# Minibinder design against the bacterial ribonuclease VapC

Target, ribonuclease VapC: MRAVDTNVLVRLLTHDDEAQTRIAKRIIAAGETFVLSTVLLETEWVLRGAYRFAQPDVNSALRALGGLRGVTFEAPDVIAQALDWHQEGMDFADAIHLASAGRCDAFVTFDRKFAKRAKTLAATPIKVL

Starting binder: QRAEELFEVLFELALEEGGDDGAAQAYRSLRRYAKSPESREAIRRFFSENYGDLPEVRAALAQ

Predicted complex (target, then binder):
């Protein structure tokens, strides 16, 4: 099983470099591809921020990527939950952080706007400082 | 940026995974994850334009 970096996924999804896109396609098509949660986080940010794709489209693309049989996400249940909250408009970093804290007694934050949103979406207790 | 760009290579890879029913299976798999109207239309248009001649794809598009 092989881990891929963010640029491999960006070339695959945007195909803005023909040669690197062909290589990325070959790597993913060979199967046994492992995608780290931090790589998914960076990929979402690059596609939305640098390439200006709409958040719902980035959400759908990441779900479709995870649906490929040759692709394994490091934390599939965490990412699935994060993508559900991301679909509701939550920032992806916030969504991953919150979804990763499911076994914690509380999620502690200074961010009142985040806390207000998180309380309506997650079961994890939110403590605003 | 056009939503279709994000799905073009994903469609190709899903086709390779689908075997003999590849195009129809790829359509159904990708459609399951497309929540936005733009994503759903992009997927429908891609498969209709590129694989619409295949009976199994036409059947899947009718669903």
């Amino acid at each position: 099983m092989r881990a891929v970096d963010t640029n491999v996924l960006v070339r695959l999804l945007t195909h803005d470099d023909e040669a690197q896109t062909r290589i990325a396609k070959r790597i993913i098509a060979a199967g046994e591809t492992f995608v780290l949660s931090t790589v998914l986080l960076e990929t979402e940010w690059v596609l939305r921020g640098a390439y200006r794709f709409a958040q719902p489209d980035v959400n759908s693309a990441l779900r479709a990527l995870g649906g490929l049989r040759g692709v394994t996400f490091e934390a599939p249940d965490v990412i699935a939950q994060a993508l559900d909250w991301h679909q509701e408009g939550m920032d992806f970093a916030d969504a991953i952080h919150l979804a990763s804290a499911g076994r914690c007694d509380a999620f502690v934050t200074f961010d009142r706007k985040f806390a207000k949103r998180a309380k309506t979406l997650a079961a994890t207790p939110i403590k605003v400082l | 940026q056009r939503a279709e760009e994000l799905f073009e290579v994903l469609f190709e890879l899903a086709l390779e995974e689908g075997g003999d029913d590849g195009a129809a299976q790829a359509y159904r798999s990708l459609r399951r994850y497309a929540k936005s109207p733009e994503s759903r239309e992009a997927i429908r248009r891609f498969f209709s334009e590129n694989y619409g001649d295949l009976p199994e794809v036409r059947a899947a598009l009718a669903q």

All structures and binding effects here were computed rather than measured, and may be mistaken.

## Proline in place of Glu5

Glu5, in the binder's first helix, lay against target His15 and made a backbone hydrogen bond with it. With proline there, computed binding went down. The variant could not be placed reliably on the target, possibly because proline strained the helix.

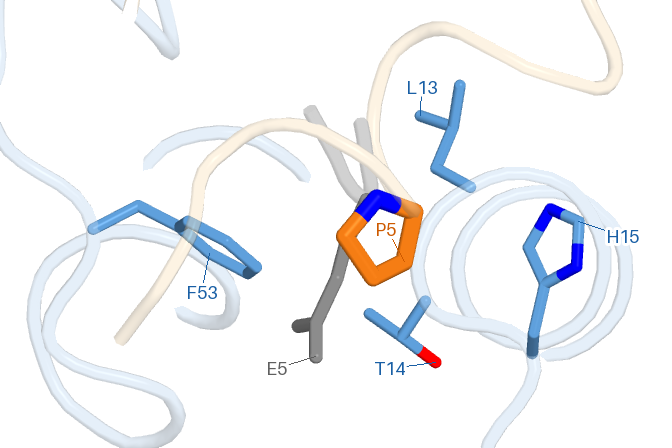
Proline in place of Glu5 near target Leu13, Thr14, His15 and Phe53, with the old side chain gray, the new one orange and target residues blue. Throughout, dashed lines are the polar contacts of just the one model drawn; some don't hold up in repeat predictions, and the text doesn't count them.

## Isoleucine in place of Arg2

Arg2, just before the first helix, only grazed target Phe53. The isoleucine variant came out behind in the prediction. Its position on the target was uncertain, which so faint an original contact did not explain.

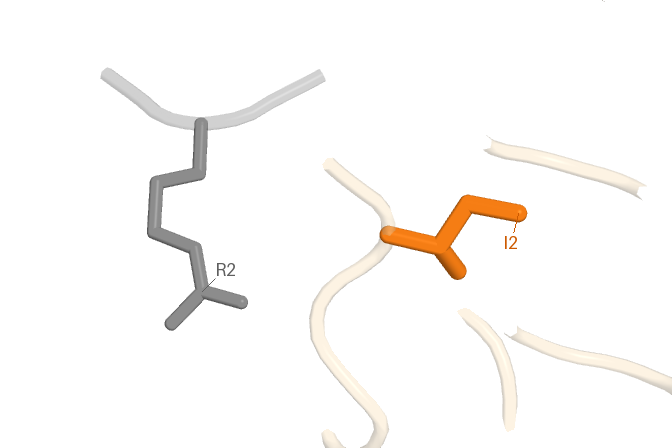
Isoleucine in place of Arg2, laid onto the parent's pose, with no target residue near enough to draw.

## Glycine in place of Ala14

Ala14, in the first helix, brushed target Leu68. Glycine was computed to be unfavorable. No dependable binding arrangement emerged, perhaps because glycine's flexibility loosened the helix carrying most of the interface.

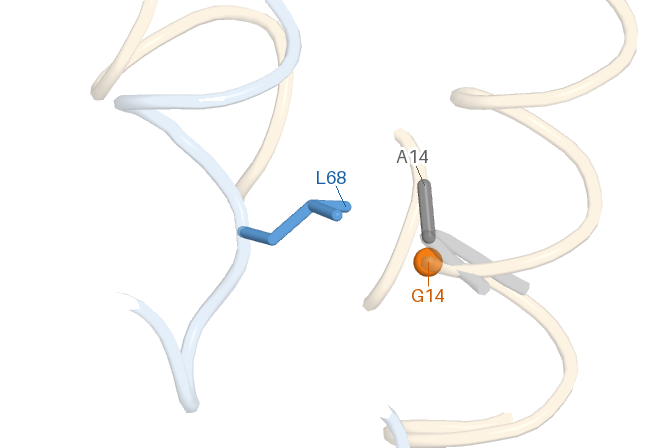
Glycine in place of Ala14 beside target Leu68.

## Leucine in place of Lys35

Lys35, in the loop after the binder's second helix, had no lasting contact with the target. Leucine sent computed binding up sharply, and this variant became the parent sequence. Leu35 rested against target Arg63 and Gln87 and made a backbone hydrogen bond with Ser60. Binder Ser36 also gained contact with target Pro56, and binder Tyr33 with target Gly67. The gain may have come from the whole loop settling onto the target.

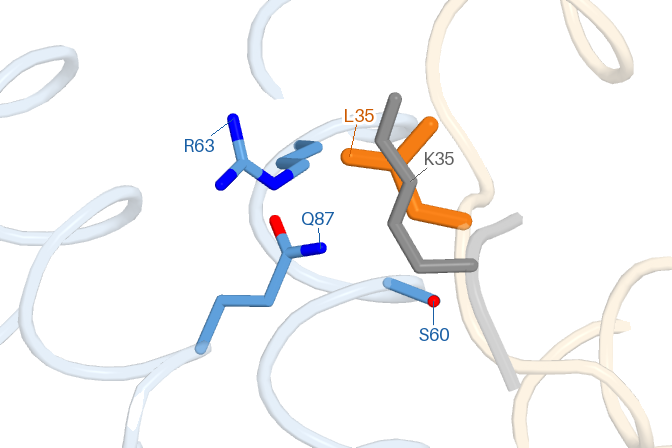
Leucine in place of Lys35 with target Ser60, Arg63 and Gln87.

## Proline in place of Glu5, with Leu35

In the new parent sequence, binder Glu5 touched target Phe53 and kept its backbone hydrogen bond with His15. The proline variant came out far behind in the prediction. Pro5 retained both interactions, but binder Arg2 lost target Tyr51 and Phe53, and binder Leu6 lost target Val58. New contacts from binder Gln1 and Ser39 accompanied what looked like an unhelpful shift at the start of the helix.

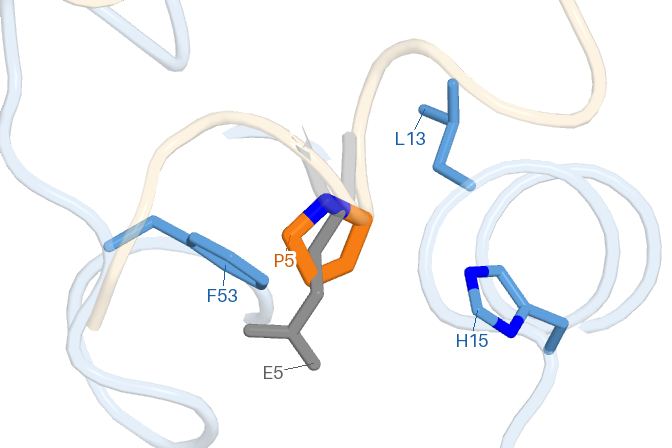
Proline in place of Glu5 with target Leu13, His15 and Phe53.

## Glutamine in place of Glu38

Glu38, in the binder's third helix, sat near the like charge of target Asp57. Glutamine left computed binding about level, and was not kept. Gln38 only skimmed Asp57, suggesting that the repulsion it removed had cost little.

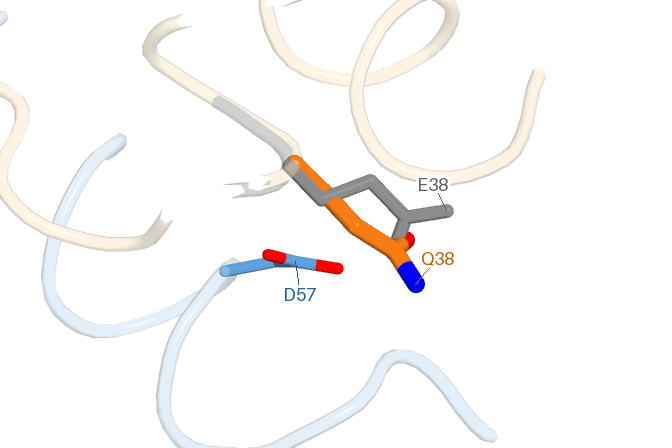
Glutamine in place of Glu38 near target Asp57.

## Arginine in place of Tyr33

Tyr33, in the binder's second helix, lay against target Arg63, Ala64 and Gly67. Arginine was computed to be favorable and joined Leu35 in the parent sequence. Arg33 touched the same residues, while binder Glu8 stopped leaning on target His15. Arginine's long carbon chain may have covered this patch in place of the ring, but the contacts did not explain the gain.

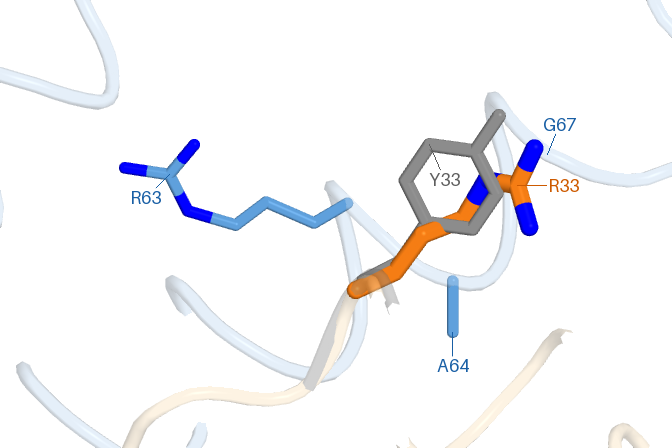
Arginine in place of Tyr33 against target Arg63, Ala64 and Gly67.

## Proline in place of Glu5, with Arg33 and Leu35

Binder Glu5 still met target Phe53 and made its backbone hydrogen bond with His15. Computed binding fell with proline. Both interactions survived and contacts formed with target Lys25 and Arg52, but binder Leu6, Phe7 and Val9 lost target Val58, Ala64 and His15, respectively. Proline had been unfavorable in every background, plausibly because it disturbed the seating of the helix.

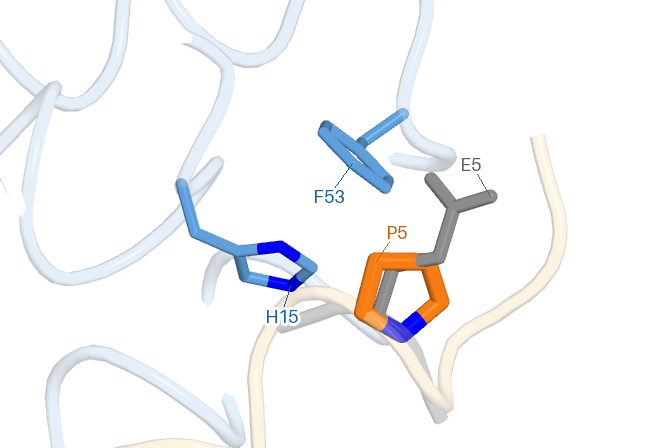
Proline in place of Glu5 with target His15 and Phe53.

## Proline in place of Ala3

Ala3, at the start of the binder's first helix, nestled against target Asp57. Proline was computed to be strongly unfavorable. Pro3 hardly reached Asp57, binder Phe7 lost target Ala64, and binder Arg33 left target Ala64 and Gly67 while nearing the positive charge of Arg63. The rigid ring may have shifted how both helices sat.

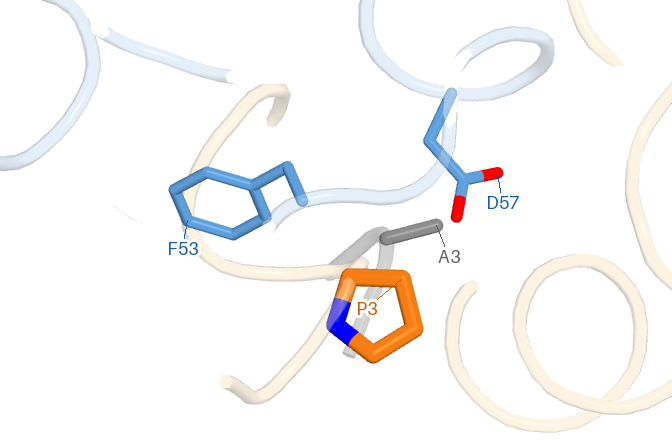
Proline in place of Ala3 near target Phe53 and Asp57.

## Lysine in place of Leu35

Binder Leu35 touched target Arg63 and Gln87 and made a backbone hydrogen bond with Ser60. Restoring lysine made little difference to the prediction, and the parent sequence kept leucine. Lys35 now made the same contacts. With Arg33 present, the loop apparently did not need leucine, so the earlier large gain could not be put down simply to hydrophobic packing.

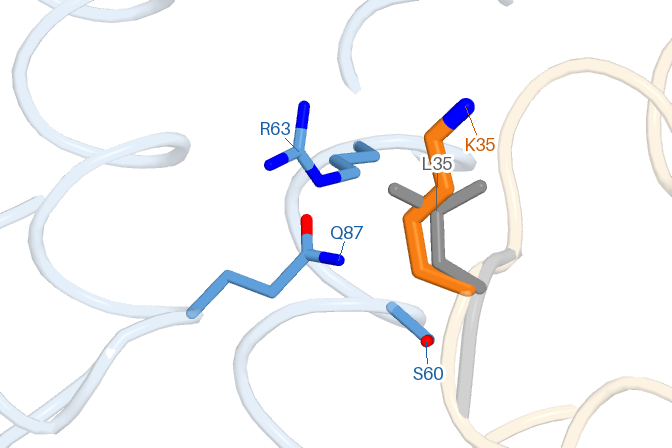
Lysine in place of Leu35 with target Ser60, Arg63 and Gln87.

## Glutamine in place of Glu8

Glu8, in the binder's first helix, hydrogen-bonded to target His15. The glutamine variant finished roughly even in the prediction and was not carried forward. Gln8 kept the bond and leaned on His15, which binder Val9 no longer touched, while binder Glu16 gained a salt bridge with target Lys25. A neutral hydrogen-bonding group seemed to serve as well as a charged one.

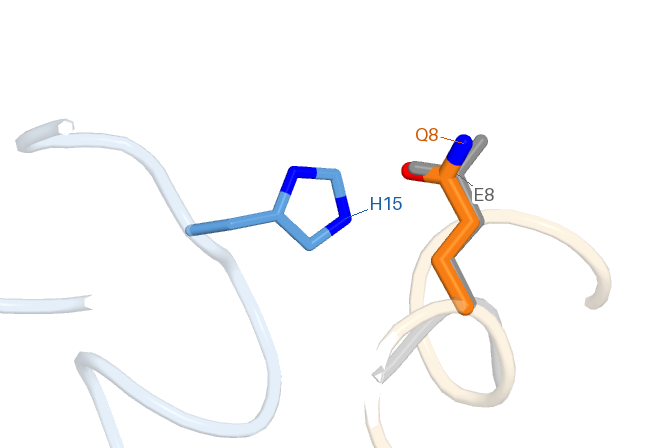
Glutamine in place of Glu8 beside target His15.

## Alanine in place of Leu6

Leu6, in the binder's first helix, sat among target Leu13, Leu47, Phe53, Asp57, Val58 and Ala61. With alanine, computed binding dropped steeply. The variant had no well-defined place on the target, probably because a methyl group left this largely hydrophobic pocket unfilled.

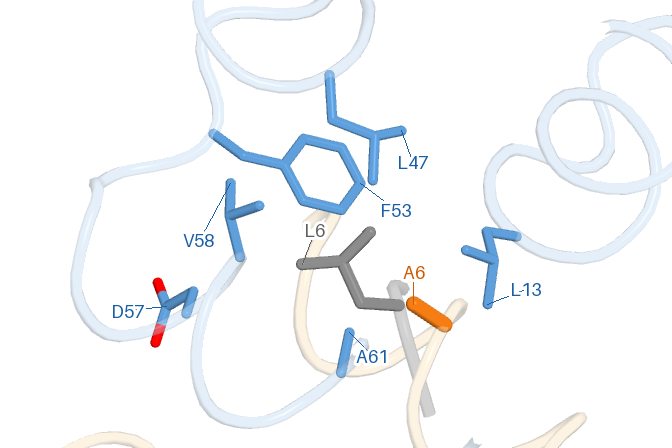
Alanine in place of Leu6 among target Leu13, Leu47, Phe53, Asp57, Val58 and Ala61.

## Methionine in place of Leu6

This mutation put a longer, unbranched side chain into the pocket that binder Leu6 occupied. It came out far behind in the prediction. Met6 kept target Leu13, Phe53, Asp57 and Ala61 but missed Leu47 and Val58, and binder Glu5 lost target Phe53. Together with the alanine result, this suggested that the pocket needed leucine's branched shape as well as its bulk.

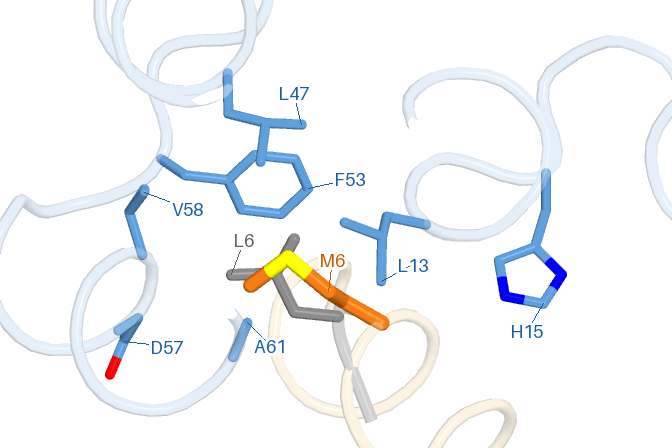
Methionine in place of Leu6 with target Leu13, His15, Leu47, Phe53, Asp57, Val58 and Ala61.

## Arginine in place of Glu17

Glu17, at the far end of the binder's first helix, touched target Leu68 and Arg69 and hydrogen-bonded to the backbone of Arg69 and Gly70. The charge reversal was computed to be unfavorable. Arg17 bonded to the backbone of target Ala29 and Arg69 and still touched Arg69, but lost Leu68 and Gly70. Glutamate can accept hydrogen bonds from backbone amides, which likely suited this loop better than arginine's donors and positive charge.

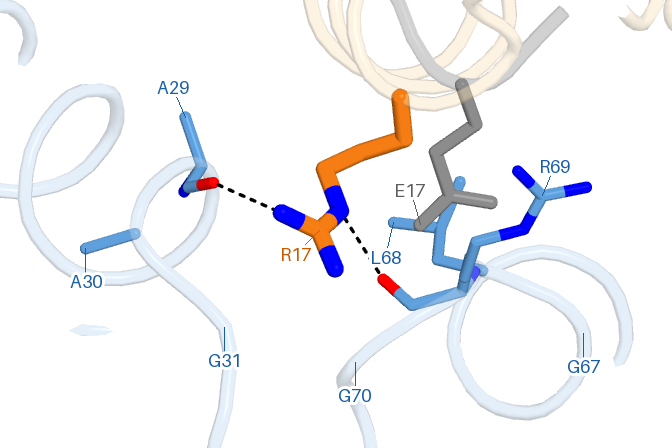
Arginine in place of Glu17 with target Ala29, Ala30, Gly31 and Gly67 through Gly70.

## Isoleucine in place of Ser39

Ser39, in the binder's third helix, lightly touched target Asp57 and Ser60. Isoleucine drove computed binding far down. Ile39 pressed on Asp57, and although some contacts formed elsewhere, binder Glu5, Leu6 and Arg33 lost target Phe53, Val58 and Gly67, respectively. A bulky nonpolar group against an acid may have nudged the binder out of position.

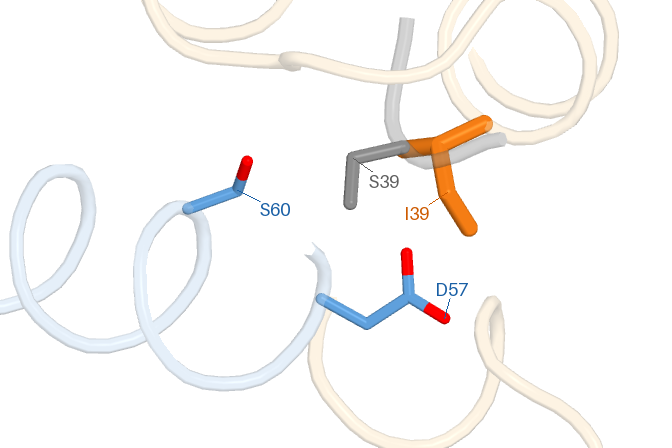
Isoleucine in place of Ser39 near target Asp57 and Ser60.

## Lysine in place of Leu10

Leu10, midway along the binder's first helix, fitted against target Leu13, Ala61 and Leu65. Lysine was computed to be highly unfavorable. The variant's placement became unreliable, as might be expected from burying a charge among nonpolar side chains.

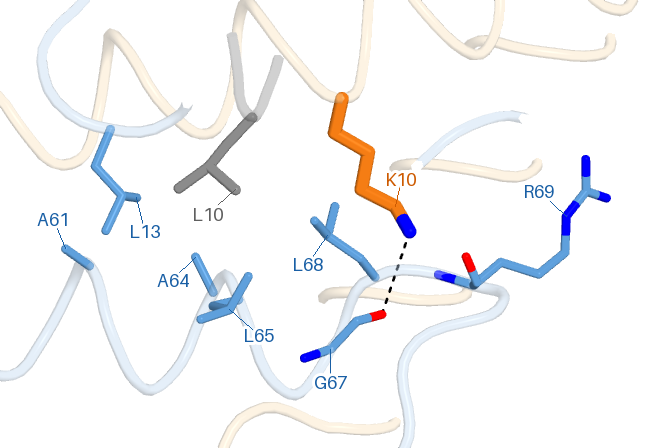
Lysine in place of Leu10 with target Leu13, Ala61, Ala64, Leu65 and Gly67 through Arg69.

## Aspartate in place of Ala34

Ala34, in the loop after the binder's second helix, made only glancing contact with target Ser60. The aspartate variant fell far behind in the prediction. Asp34 met target Gln87 instead, binder Arg33 moved toward target Ser60 and the like-charged Arg63, and binder Glu5, Leu6 and Phe7 lost target Phe53, Val58 and Ala64, respectively. The larger, charged residue seemed to have reseated the loop at the first helix's expense.

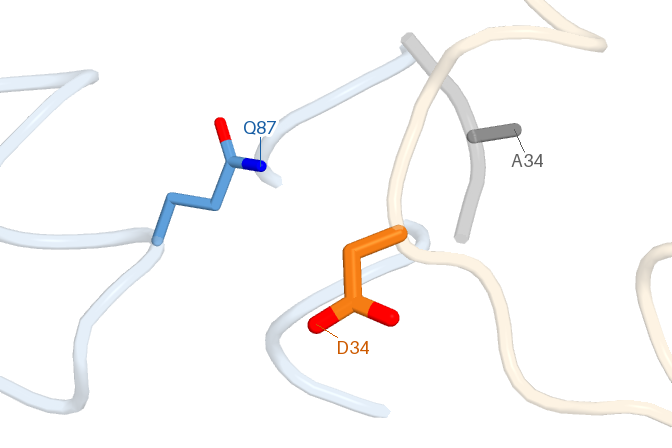
Aspartate in place of Ala34 near target Gln87, with the old binder laid onto the new pose.

## Lysine in place of Leu13

The binder's Leu13, in its first helix, covered target Leu12, Ile28, Ala29 and Leu68. Computed binding went down heavily with lysine. No trustworthy arrangement was found, probably because this hydrophobic patch offered the charge no partner.

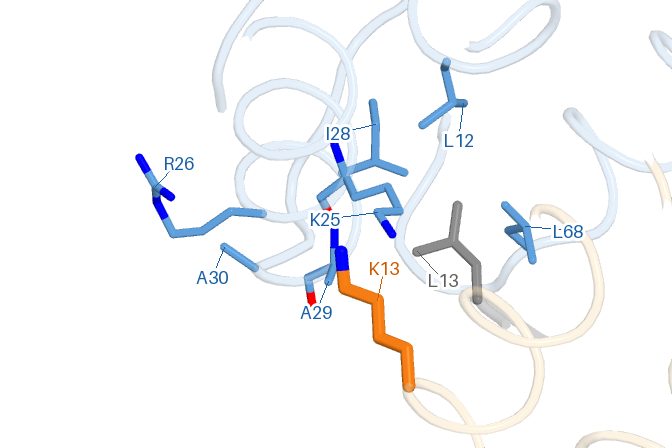
Lysine in place of binder Leu13, laid onto the parent's pose, with target Leu12, Lys25, Arg26, Ile28, Ala29, Ala30 and Leu68.

## Isoleucine in place of Gln1

Gln1, at the binder's N-terminus, touched target Phe53 and hydrogen-bonded to the backbone of Tyr51. Isoleucine came out behind in the prediction. Ile1 held no stable contact, though binder Glu8 leaned on target His15 and binder Ser39 bonded to target Asp57. Losing the side-chain amide likely freed the terminus from the target.

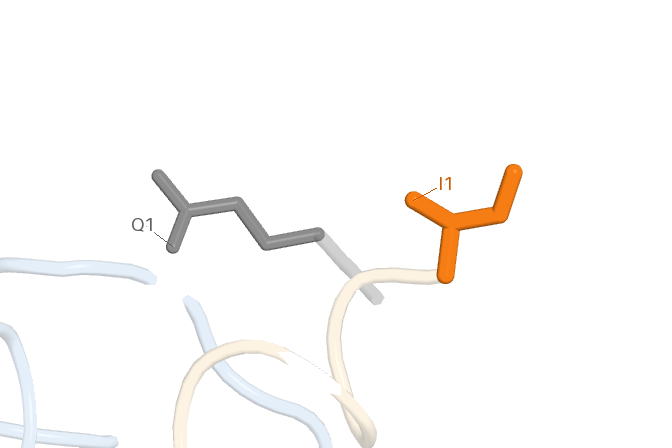
Isoleucine in place of Gln1, with the old binder laid onto the new pose and no target residue near enough to draw.

## The best design and what VapC favored

The best design carried arginine in place of Tyr33 and leucine in place of Lys35. It came out far ahead of the start in the prediction, with a confidently modelled interface.

Final binder: QRAEELFEVLFELALEEGGDDGAAQAYRSLRRRALSPESREAIRRFFSENYGDLPEVRAALAQ

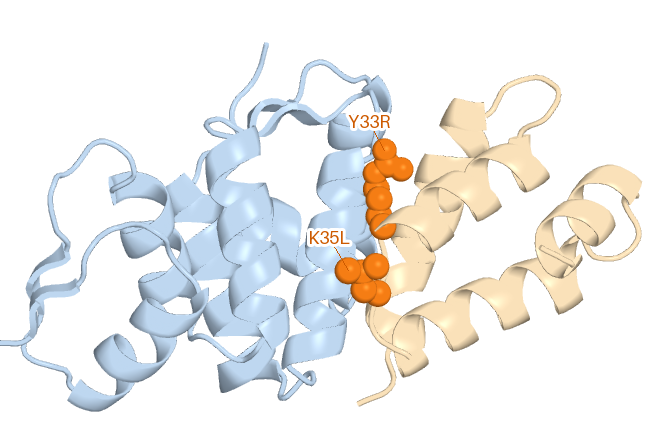
The final complex, with the target pale blue, the binder pale orange and the side chains that differ from the start as orange spheres.

The predictions favored a nonpolar stripe along the binder's first helix: Leu6 in the pocket by target Leu47, Phe53 and Val58, Leu10 against target Ala61 and Leu65, and Leu13 against target Ile28 and Leu68. Polar binder residues flanked it, with Gln1 bonding to the backbone of target Tyr51, glutamate or glutamine at position 8 to target His15, and Glu17 to the target's loop at Arg69 and Gly70.

Along the target helix bearing Ser60 and Arg63, the predictions preferred arginine to tyrosine at binder position 33, and then accepted either leucine or lysine at 35. Small residues fared best at 34 and 39, while the charge at 38 mattered little.

The predictions argued against shrinking or reshaping binder Leu6, putting lysine into the stripe, reversing the charge of Glu17, and placing proline at 3 or 5 or glycine at 14. They also disfavored isoleucine at 1, 2 or 39 and aspartate at 34.